# A minibinder against the UPF0146 protein DRN47_06300

The target is DRN47_06300, a UPF0146 protein from the TACK group of archaea, or possibly one domain of it. Its binding site spans two helices, adjoining loops and nearby strands, with hydrophobic side chains bordered by lysines and arginines.

Target sequence: MTNSSFYKELALFIFQNFRNAKKIIELGVGFSPQTAIKLRQLLPRIEIIVVDKNPEALKGLDSYGLKAVQDDLFNPKLEIYRSTDLLYSIHPPLELIEPMKNLAERVKALLLIKPLSEDAYFYGFYKWKQVKLSPCTLYLWRNE

Starting 64-residue binder: VTVKKKVPNRILGPGAVVEQEFDAEDFAGLLELFAEMHRDGDLTDEQYEKHVRWLLGDEDPPPN

Predicted complex (target, then binder):
Amino acid sequence: MTNSSFYKELALFIFQNFRNAKKIIELGVGFSPQTAIKLRQLLPRIEIIVVDKNPEALKGLDSYGLKAVQDDLFNPKLEIYRSTDLLYSIHPPLELIEPMKNLAERVKALLLIKPLSEDAYFYGFYKWKQVKLSPCTLYLWRNE
Amino acid sequence: VTVKKKVPNRILGPGAVVEQEFDAEDFAGLLELFAEMHRDGDLTDEQYEKHVRWLLGDEDPPPN
């Protein structure tokens, strides 16, 4: 699966499984907003927010219909994430995975992570649901 | 106005499908996505035809 193919496949997966969501947020969008852009196109009526601590990564994203918000996930401003149905993150730094899980628990959102291959190994994803999106594995956290 | 479609649910498991209601925007968005994937080489001609046949017909969705 190419990088181009992955973000299209992820957007399709989210459309198929979360299309009734009212609010979806990408955590740590970085310089790779392609999934959020596709998702905006597939789901024109929902709120889509992209978050990163680096303001350079957020430049120009509003032109794609995305709400770009700067935030530090080690100290998140919870009002950004209130009433979110799905949080998702692509290749987050290993040290942010537990903070992201804690955020999802606090706001009662589902959390979907595509980890770096090595980080799946080191973090372990204990009690996470594995979801195959061949050839990749996604990890889904639900509060209950 | 909506139409019922069989949609993959990979959270339930491989091969699982659920029925969802699609409107005209859903059809247009997916047709455009499949065409883009085909142009970019993500789908072969055969895979593209299967995706479109599922979307516009009454067939099960293609495998991953």
């Amino acid at each position: 699966m190419t990088n181009s193919s992955f973000y299209k496949e992820l957007a399709l997966f989210i459309f198929q499984n979360f299309r009734n969501a009212k609010k979806i947020i990408e955590l740590g969008v970085g310089f790779s907003p392609q999934t959020a852009i596709k998702l905006r196109q597939l789901l024109p009526r929902i709120e889509i927010i992209v978050v990163d601590k680096n303001p350079e990564a957020l430049k120009g994203l509003d032109s794609y219909g995305l709400k770009a918000v700067q935030d530090d996930l080690f100290n998140p401003k919870l009002e950004i994430y209130r009433s979110t149905d799905l949080l998702y993150s692509i290749h987050p730094p290993l040290e942010l995975i537990e903070p992201m899980k804690n955020l999802a628990e606090r706001v009662k959102a589902l959390l979907l992570i595509k980890p770096l291959s090595e980080d799946a190994y080191f973090y372990g994803f204990y009690k996470w649901k594995q979801v195959k999106l061949s050839p990749c594995t996604l990890y889904l956290w639900r509060n209950e | 106005v909506t139409v019922k479609k069989k949609v993959p649910n990979r959270i339930l498991g491989p091969g699982a499908v659920v029925e969802q209601e699609f409107d005209a925007e859903d059809f247009a968005g997916l047709l455009e996505l499949f065409a883009e994937m085909h142009r970019d080489g993500d789908l072969t001609d055969e895979q593209y035809e299967k995706h479109v046949r599922w979307l516009l017909g009454d067939e099960d969705p293609p495998p991953n």

All structures and outcomes here are computed predictions, not measurements. Each step changes the running best, initially the starting binder, and is judged against it.

## The helix, loops and tail

The first step is Asp26→Ala + Glu36→His + Asn64→Glu. Binder Asp26 rests on target Phe15 and pairs with Arg19, Glu36 meets target Lys8 and Lys38, and Asn64 grazes target Glu9, Leu133 and Ser134. The predicted effect is strongly negative, and no reliable complex emerges. Removing two salt-bridging acids may be responsible.

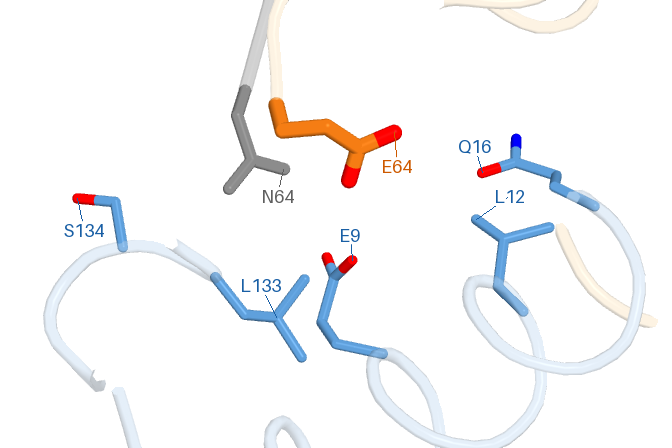
Asn64→Glu, overlaid on the earlier pose near Glu9, Leu133 and Ser134, with the old side chain gray, the new one orange and target residues blue. Dashes in these pictures mark polar contacts in a single prediction; only those that persist from model to model count as bonds in the text.

Asn9→Gln lengthens a loop residue that only brushes target Asn17. Predicted binding is about unchanged, and the starting design stays. Gln9 lies against target Asn17 and hydrogen-bonds to the Gln16 backbone, while the backbone of binder residues 10 and 11 bonds to Asn17. These additions bring no evident gain.

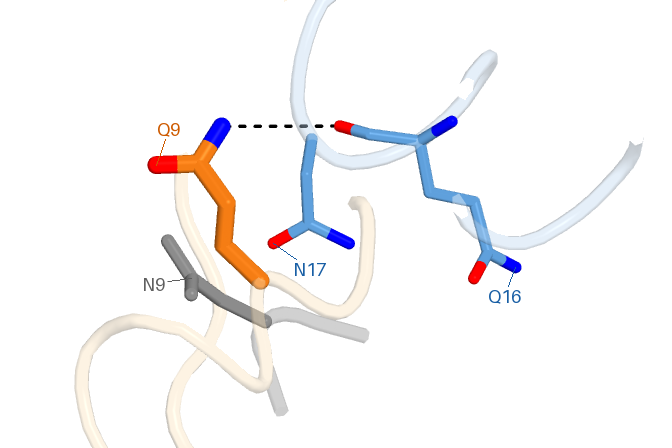
Asn9→Gln beside target Gln16 and Asn17.

Leu43→Tyr + Asn64→Gln alters a loop leucine with no lasting target contact and the lightly touching terminal residue. The modelled interaction gets stronger, making this the running best. Tyr43 grazes target Glu9 and Leu12, and Gln64 settles against Ser134. Either longer side chain may help by reaching the target.

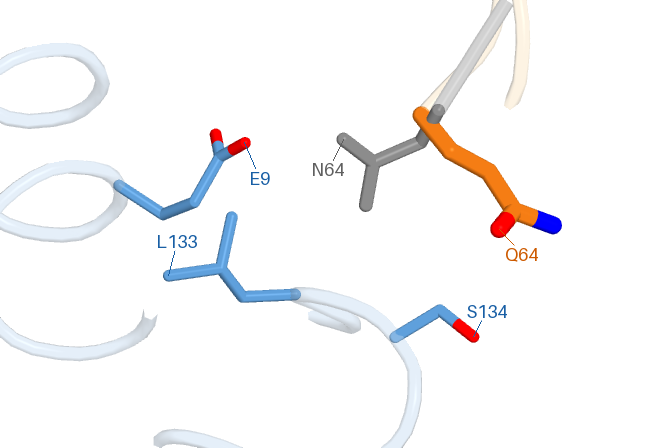
Asn64→Gln near target Glu9, Leu133 and Ser134.

Next comes Ile11→Glu + Glu36→Lys + Asp42→Met. Binder Ile11 nestles among target Phe13, Asn17, Phe18, Lys129 and Leu140, while Glu36 and Asp42 pair with target Lys38 and Lys8, respectively. This is predicted to diminish binding greatly, leaving the placement uncertain. Charge in a hydrophobic hollow and lost salt bridges are both plausible causes.

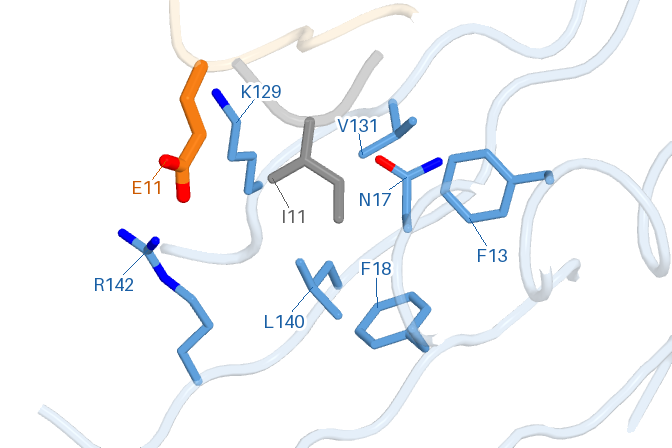
Ile11→Glu, overlaid on the earlier pose among target Phe13, Phe18 and Leu140.

In Arg10→His + Phe34→Trp, the arginine lies on target Phe13 and Leu133, and the phenylalanine on target Leu12. The variant is far inferior by the score. His10 keeps only Phe13, Trp34 scarcely reaches Leu12, and binder Val7 and Pro8 leave target Gln16, although Gln64 bonds to it. The new rings may unsettle the fit.

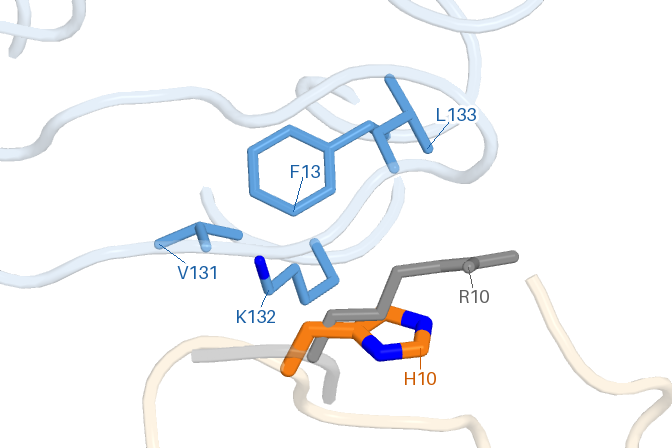
Arg10→His near target Phe13 and Leu133.

Arg10→Lys + Glu36→Arg replaces the same arginine and the acid paired with target Lys38. The modelled interaction gets much weaker, with no dependable pose. Arg36 could be repelled by the target's lysines, but its effect is not isolated.

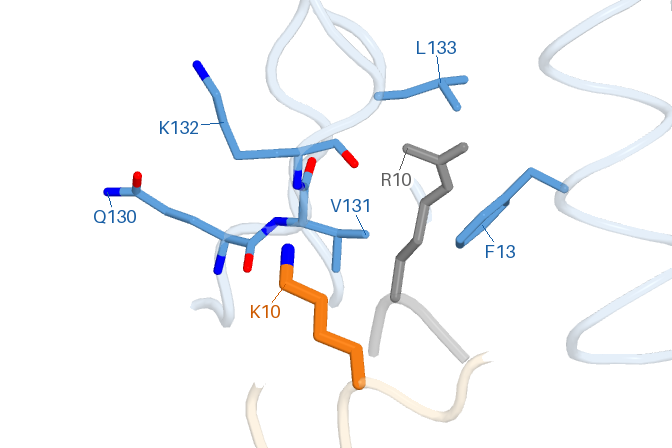
Arg10→Lys, overlaid on the earlier pose near target Phe13, Lys132 and Leu133.

## The contacts around target Asn17 and Leu42

Pro8→Asn + Asn9→Gln + Gly29→Ala changes a proline resting on target Gln16 and two residues that skim target Asn17 and Leu42, respectively. The combination is predicted to boost binding and becomes the running best. Asn8 touches the target lightly, the bonds seen earlier with Gln9 return, Ala29 meets target Leu42, and Gln64 bonds to target Glu9. Alanine may fill a gap and steady the helix. Gln9 alone was neutral, so the gain probably involves at least one other change.

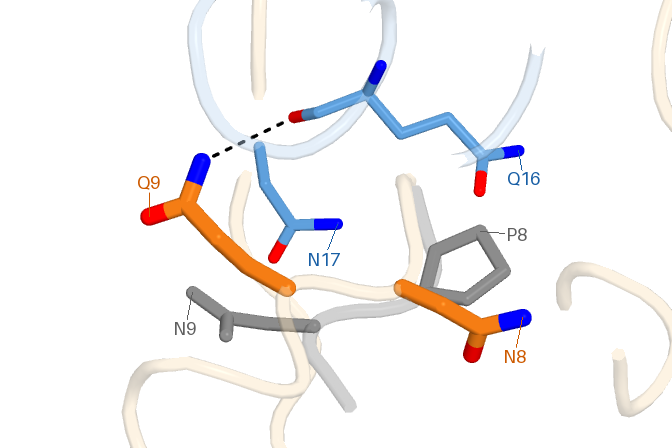
Pro8→Asn + Asn9→Gln beside target Gln16 and Asn17.

Leu30→Met + Leu33→Arg + Gln64→His follows. Binder Leu30 covers target Phe15, Leu33 contacts target Lys8, Leu12 and Leu42, and Gln64 bonds to target Glu9 while touching Leu12, Phe13 and Leu133. The step is predicted to be very harmful and yields no trustworthy arrangement. Arginine seems a poor match for a greasy patch beside a lysine, though the other changes may contribute.

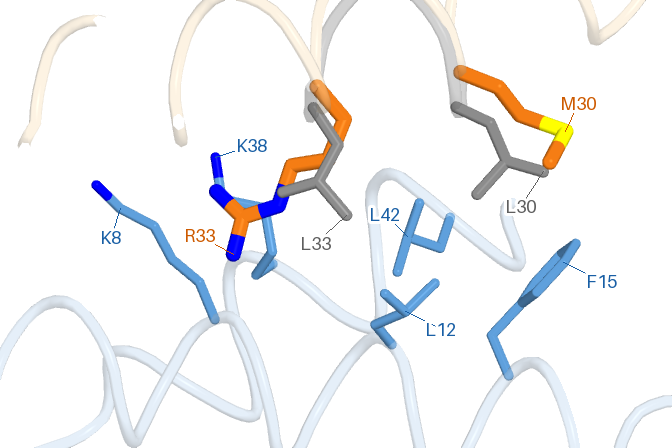
Leu30→Met + Leu33→Arg, overlaid on the earlier pose facing target Lys8, Leu12, Phe15 and Leu42.

Arg10→Ala trims a residue whose backbone now bonds to target Asn17 and whose side chain bonds to the target Lys132 backbone. The predicted effect is positive, and the change is carried forward. Ala10 keeps the Asn17 bond, and binder Tyr43 gains one to target Glu9 as Gln64 loses its own. The backbone apparently suffices here, and shedding a flexible cation near target lysines may help.

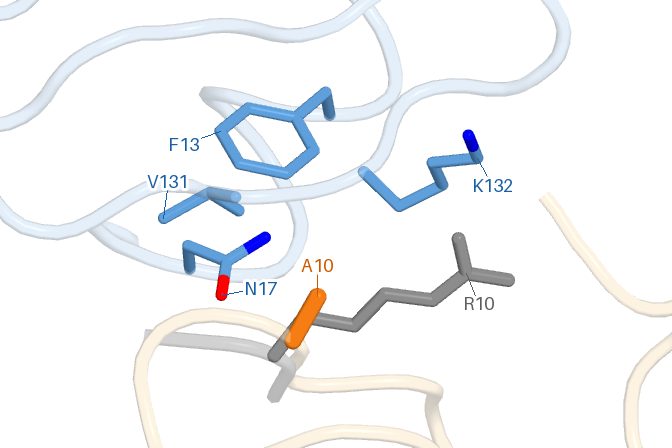
Arg10→Ala near target Phe13, Asn17 and Lys132.

## The face around target Phe15 and Arg19

In Asn8→Thr + Asp26→Gln + Leu30→Ile, the asparagine grazes target Gln16 and Asn17, the other two contact target Phe15, and Asp26 also pairs with Arg19. Predicted binding drops sharply. The direct contacts persist except for that salt bridge, while binder Leu33 shifts from target Leu42 to Lys38. The missing charge, or a β-branched residue in the helix, could explain the drop.

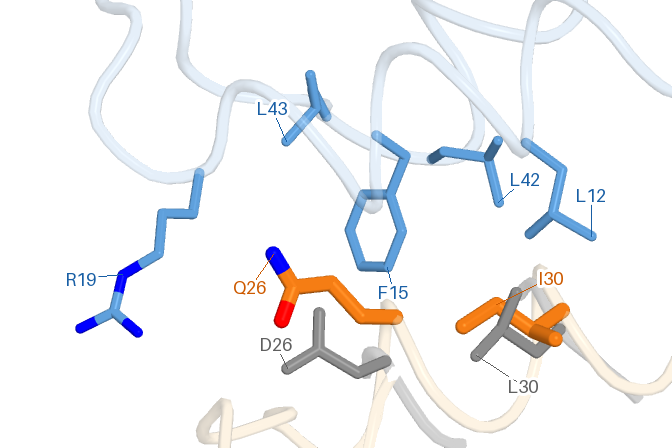
Asp26→Gln + Leu30→Ile near target Phe15, Arg19 and Leu42.

Val7→Phe + Glu21→Gln alters two strand residues, one lying on target Gln16 and the other bonding through its backbone to Arg19. The result is inferior by the score. Gln21 keeps its bond and Phe7 also reaches target Phe15 and Arg19, but binder Gln20 loses its bond to the Gln16 backbone. The ring may crowd this edge, or the lost negative charge may matter.

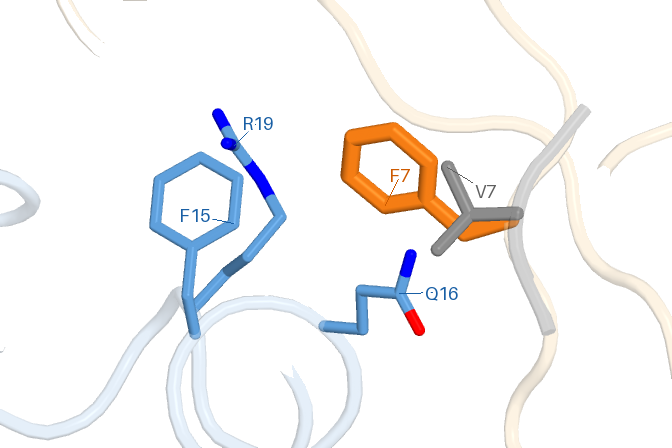
Val7→Phe beside target Phe15, Gln16 and Arg19.

Phe22→Tyr adds a hydroxyl to a ring lying against target Phe15 and Arg19. It is predicted to be harmless but offers no gain, and is not kept. Tyr22 holds the same contacts, suggesting that either ring serves.

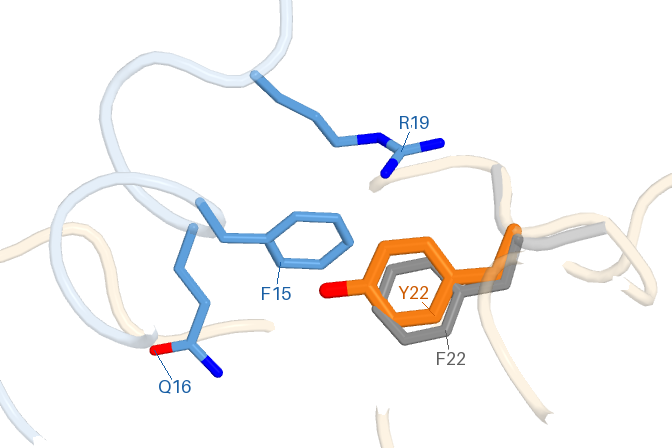
Phe22→Tyr against target Phe15 and Arg19.

## The loop at target Asn17 and the rim at Arg45

Gln9→Leu removes the amide bonded to the target Gln16 backbone, on a residue that also touches Asn17. The modelled interaction gets weaker. Leu9 still meets Asn17 but cannot make that bond, and binder Ile11 slips off target Phe13. A nonpolar side chain seems ill suited to this polar spot.

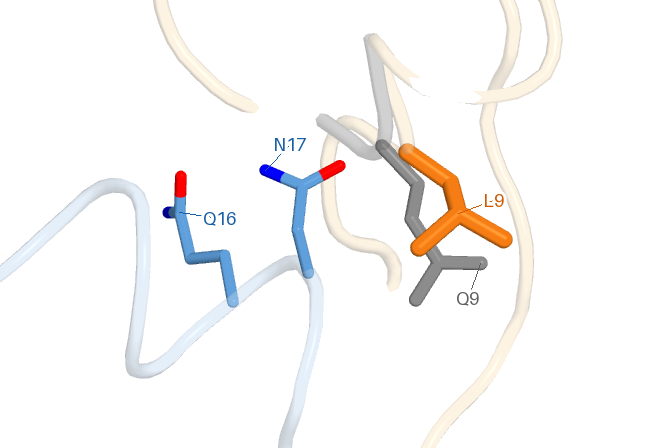
Gln9→Leu beside target Gln16 and Asn17.

Ile11→Leu + Gly15→Asp changes the residue in the target's hydrophobic hollow and a loop glycine with no regular target contact. The predicted effect is negative. Leu11 keeps both backbone bonds, to target Asn17 and Lys129, but trades Leu140 for Val131, while Asp15 stays clear of the target. Poorer fit or reduced loop freedom could be the cause.

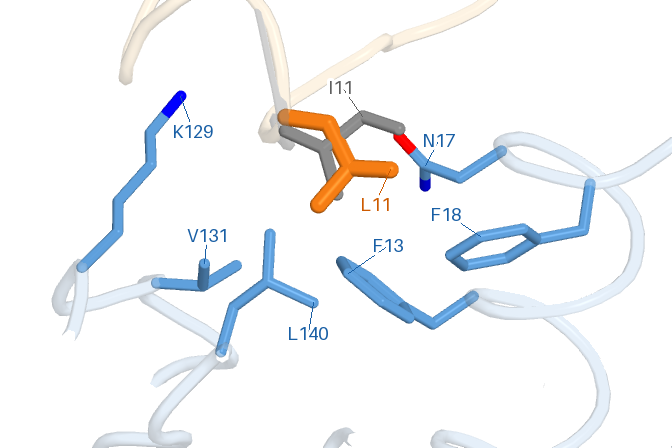
Ile11→Leu among target Phe13, Phe18, Val131 and Leu140.

Ile11→Val + Leu12→Lys + Glu21→Arg again alters the residue in the hollow, along with a binder leucine grazing target Lys129 and the glutamate whose backbone bonds to Arg19. This is predicted to diminish binding severely, and no convincing complex forms. Valine may underfill the hollow, and both new cations would sit near positive target residues.

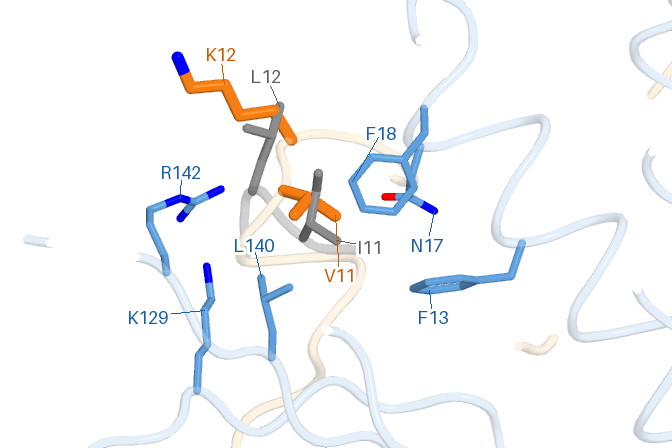
Ile11→Val + Leu12→Lys, overlaid on the earlier pose near target Phe13, Phe18, Lys129 and Leu140.

Gln9→Thr shortens the side chain that reaches target Gln16 and Asn17. The variant is far inferior by the score. Thr9 bonds to Asn17, but the Gln16 bond disappears, as does the binder Ile11 backbone bond to Asn17. The earlier Asn9 also lacked these bonds without penalty, so threonine's branching may be distorting the loop.

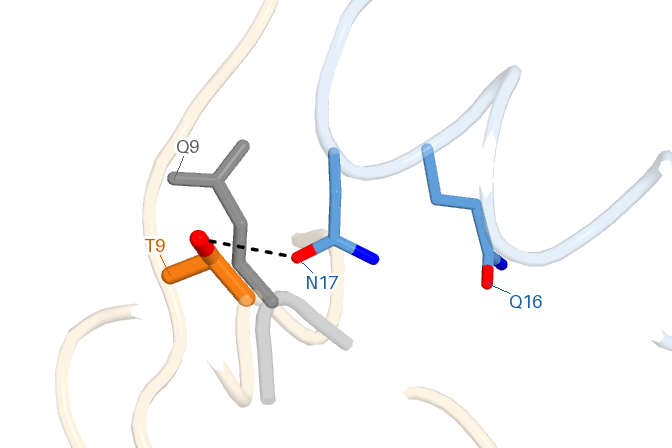
Gln9→Thr beside target Gln16 and Asn17.

Glu25→Leu replaces a helix residue that forms a salt bridge with target Arg45. Predicted binding is essentially level, and the running best stands. Leu25 makes no persistent target contact, suggesting that this peripheral bridge contributes little.

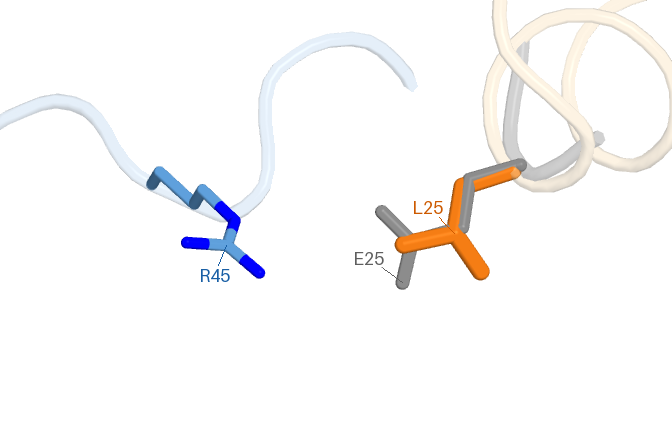
Glu25→Leu near target Arg45.

## The whole interface

The best design carries Pro8→Asn + Asn9→Gln + Arg10→Ala + Gly29→Ala + Leu43→Tyr + Asn64→Gln. Its interface is modelled with confidence, and it is predicted to bind far better than the start.

Final sequence: VTVKKKVNQAILGPGAVVEQEFDAEDFAALLELFAEMHRDGDYTDEQYEKHVRWLLGDEDPPPQ

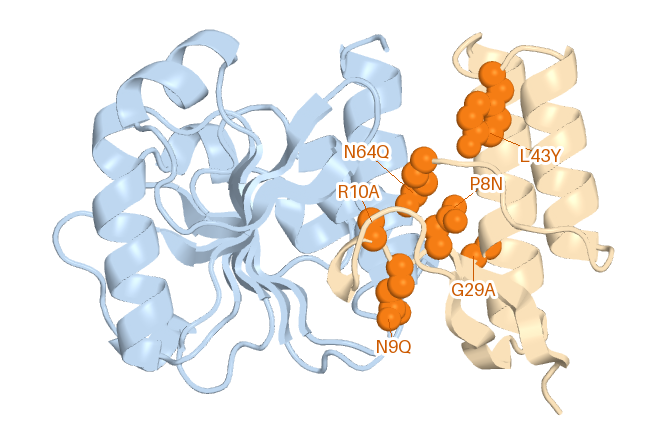
The final complex, with the target pale blue, the binder pale orange and side chains that differ from the start as orange spheres.

The predictions favor a binder loop with an amide at position 9, a small residue at 10 and isoleucine at 11. Its backbone bonds to target Asn17 and Lys129, while Ile11 fills the hollow formed by target Phe13, Phe18 and Leu140. An aromatic ring at binder position 22 and the nonpolar Ala29, Leu30 and Leu33 cover target Phe15, Leu12 and Leu42. Binder Asp26 answers target Arg19, and Glu36, Asp40 and Asp42 answer target Lys8 and Lys38, whereas Glu25 appears dispensable. Binder Tyr43 and Gln64, favored as a pair, add polar contacts with target Glu9 and Gln16.

The predictions disfavor leucine or threonine at binder position 9. With less certainty, since these changes came in combinations, they also argue against replacing Ile11, removing the acids at 26, 36 and 42, or adding positive charge opposite the target's lysines and arginines.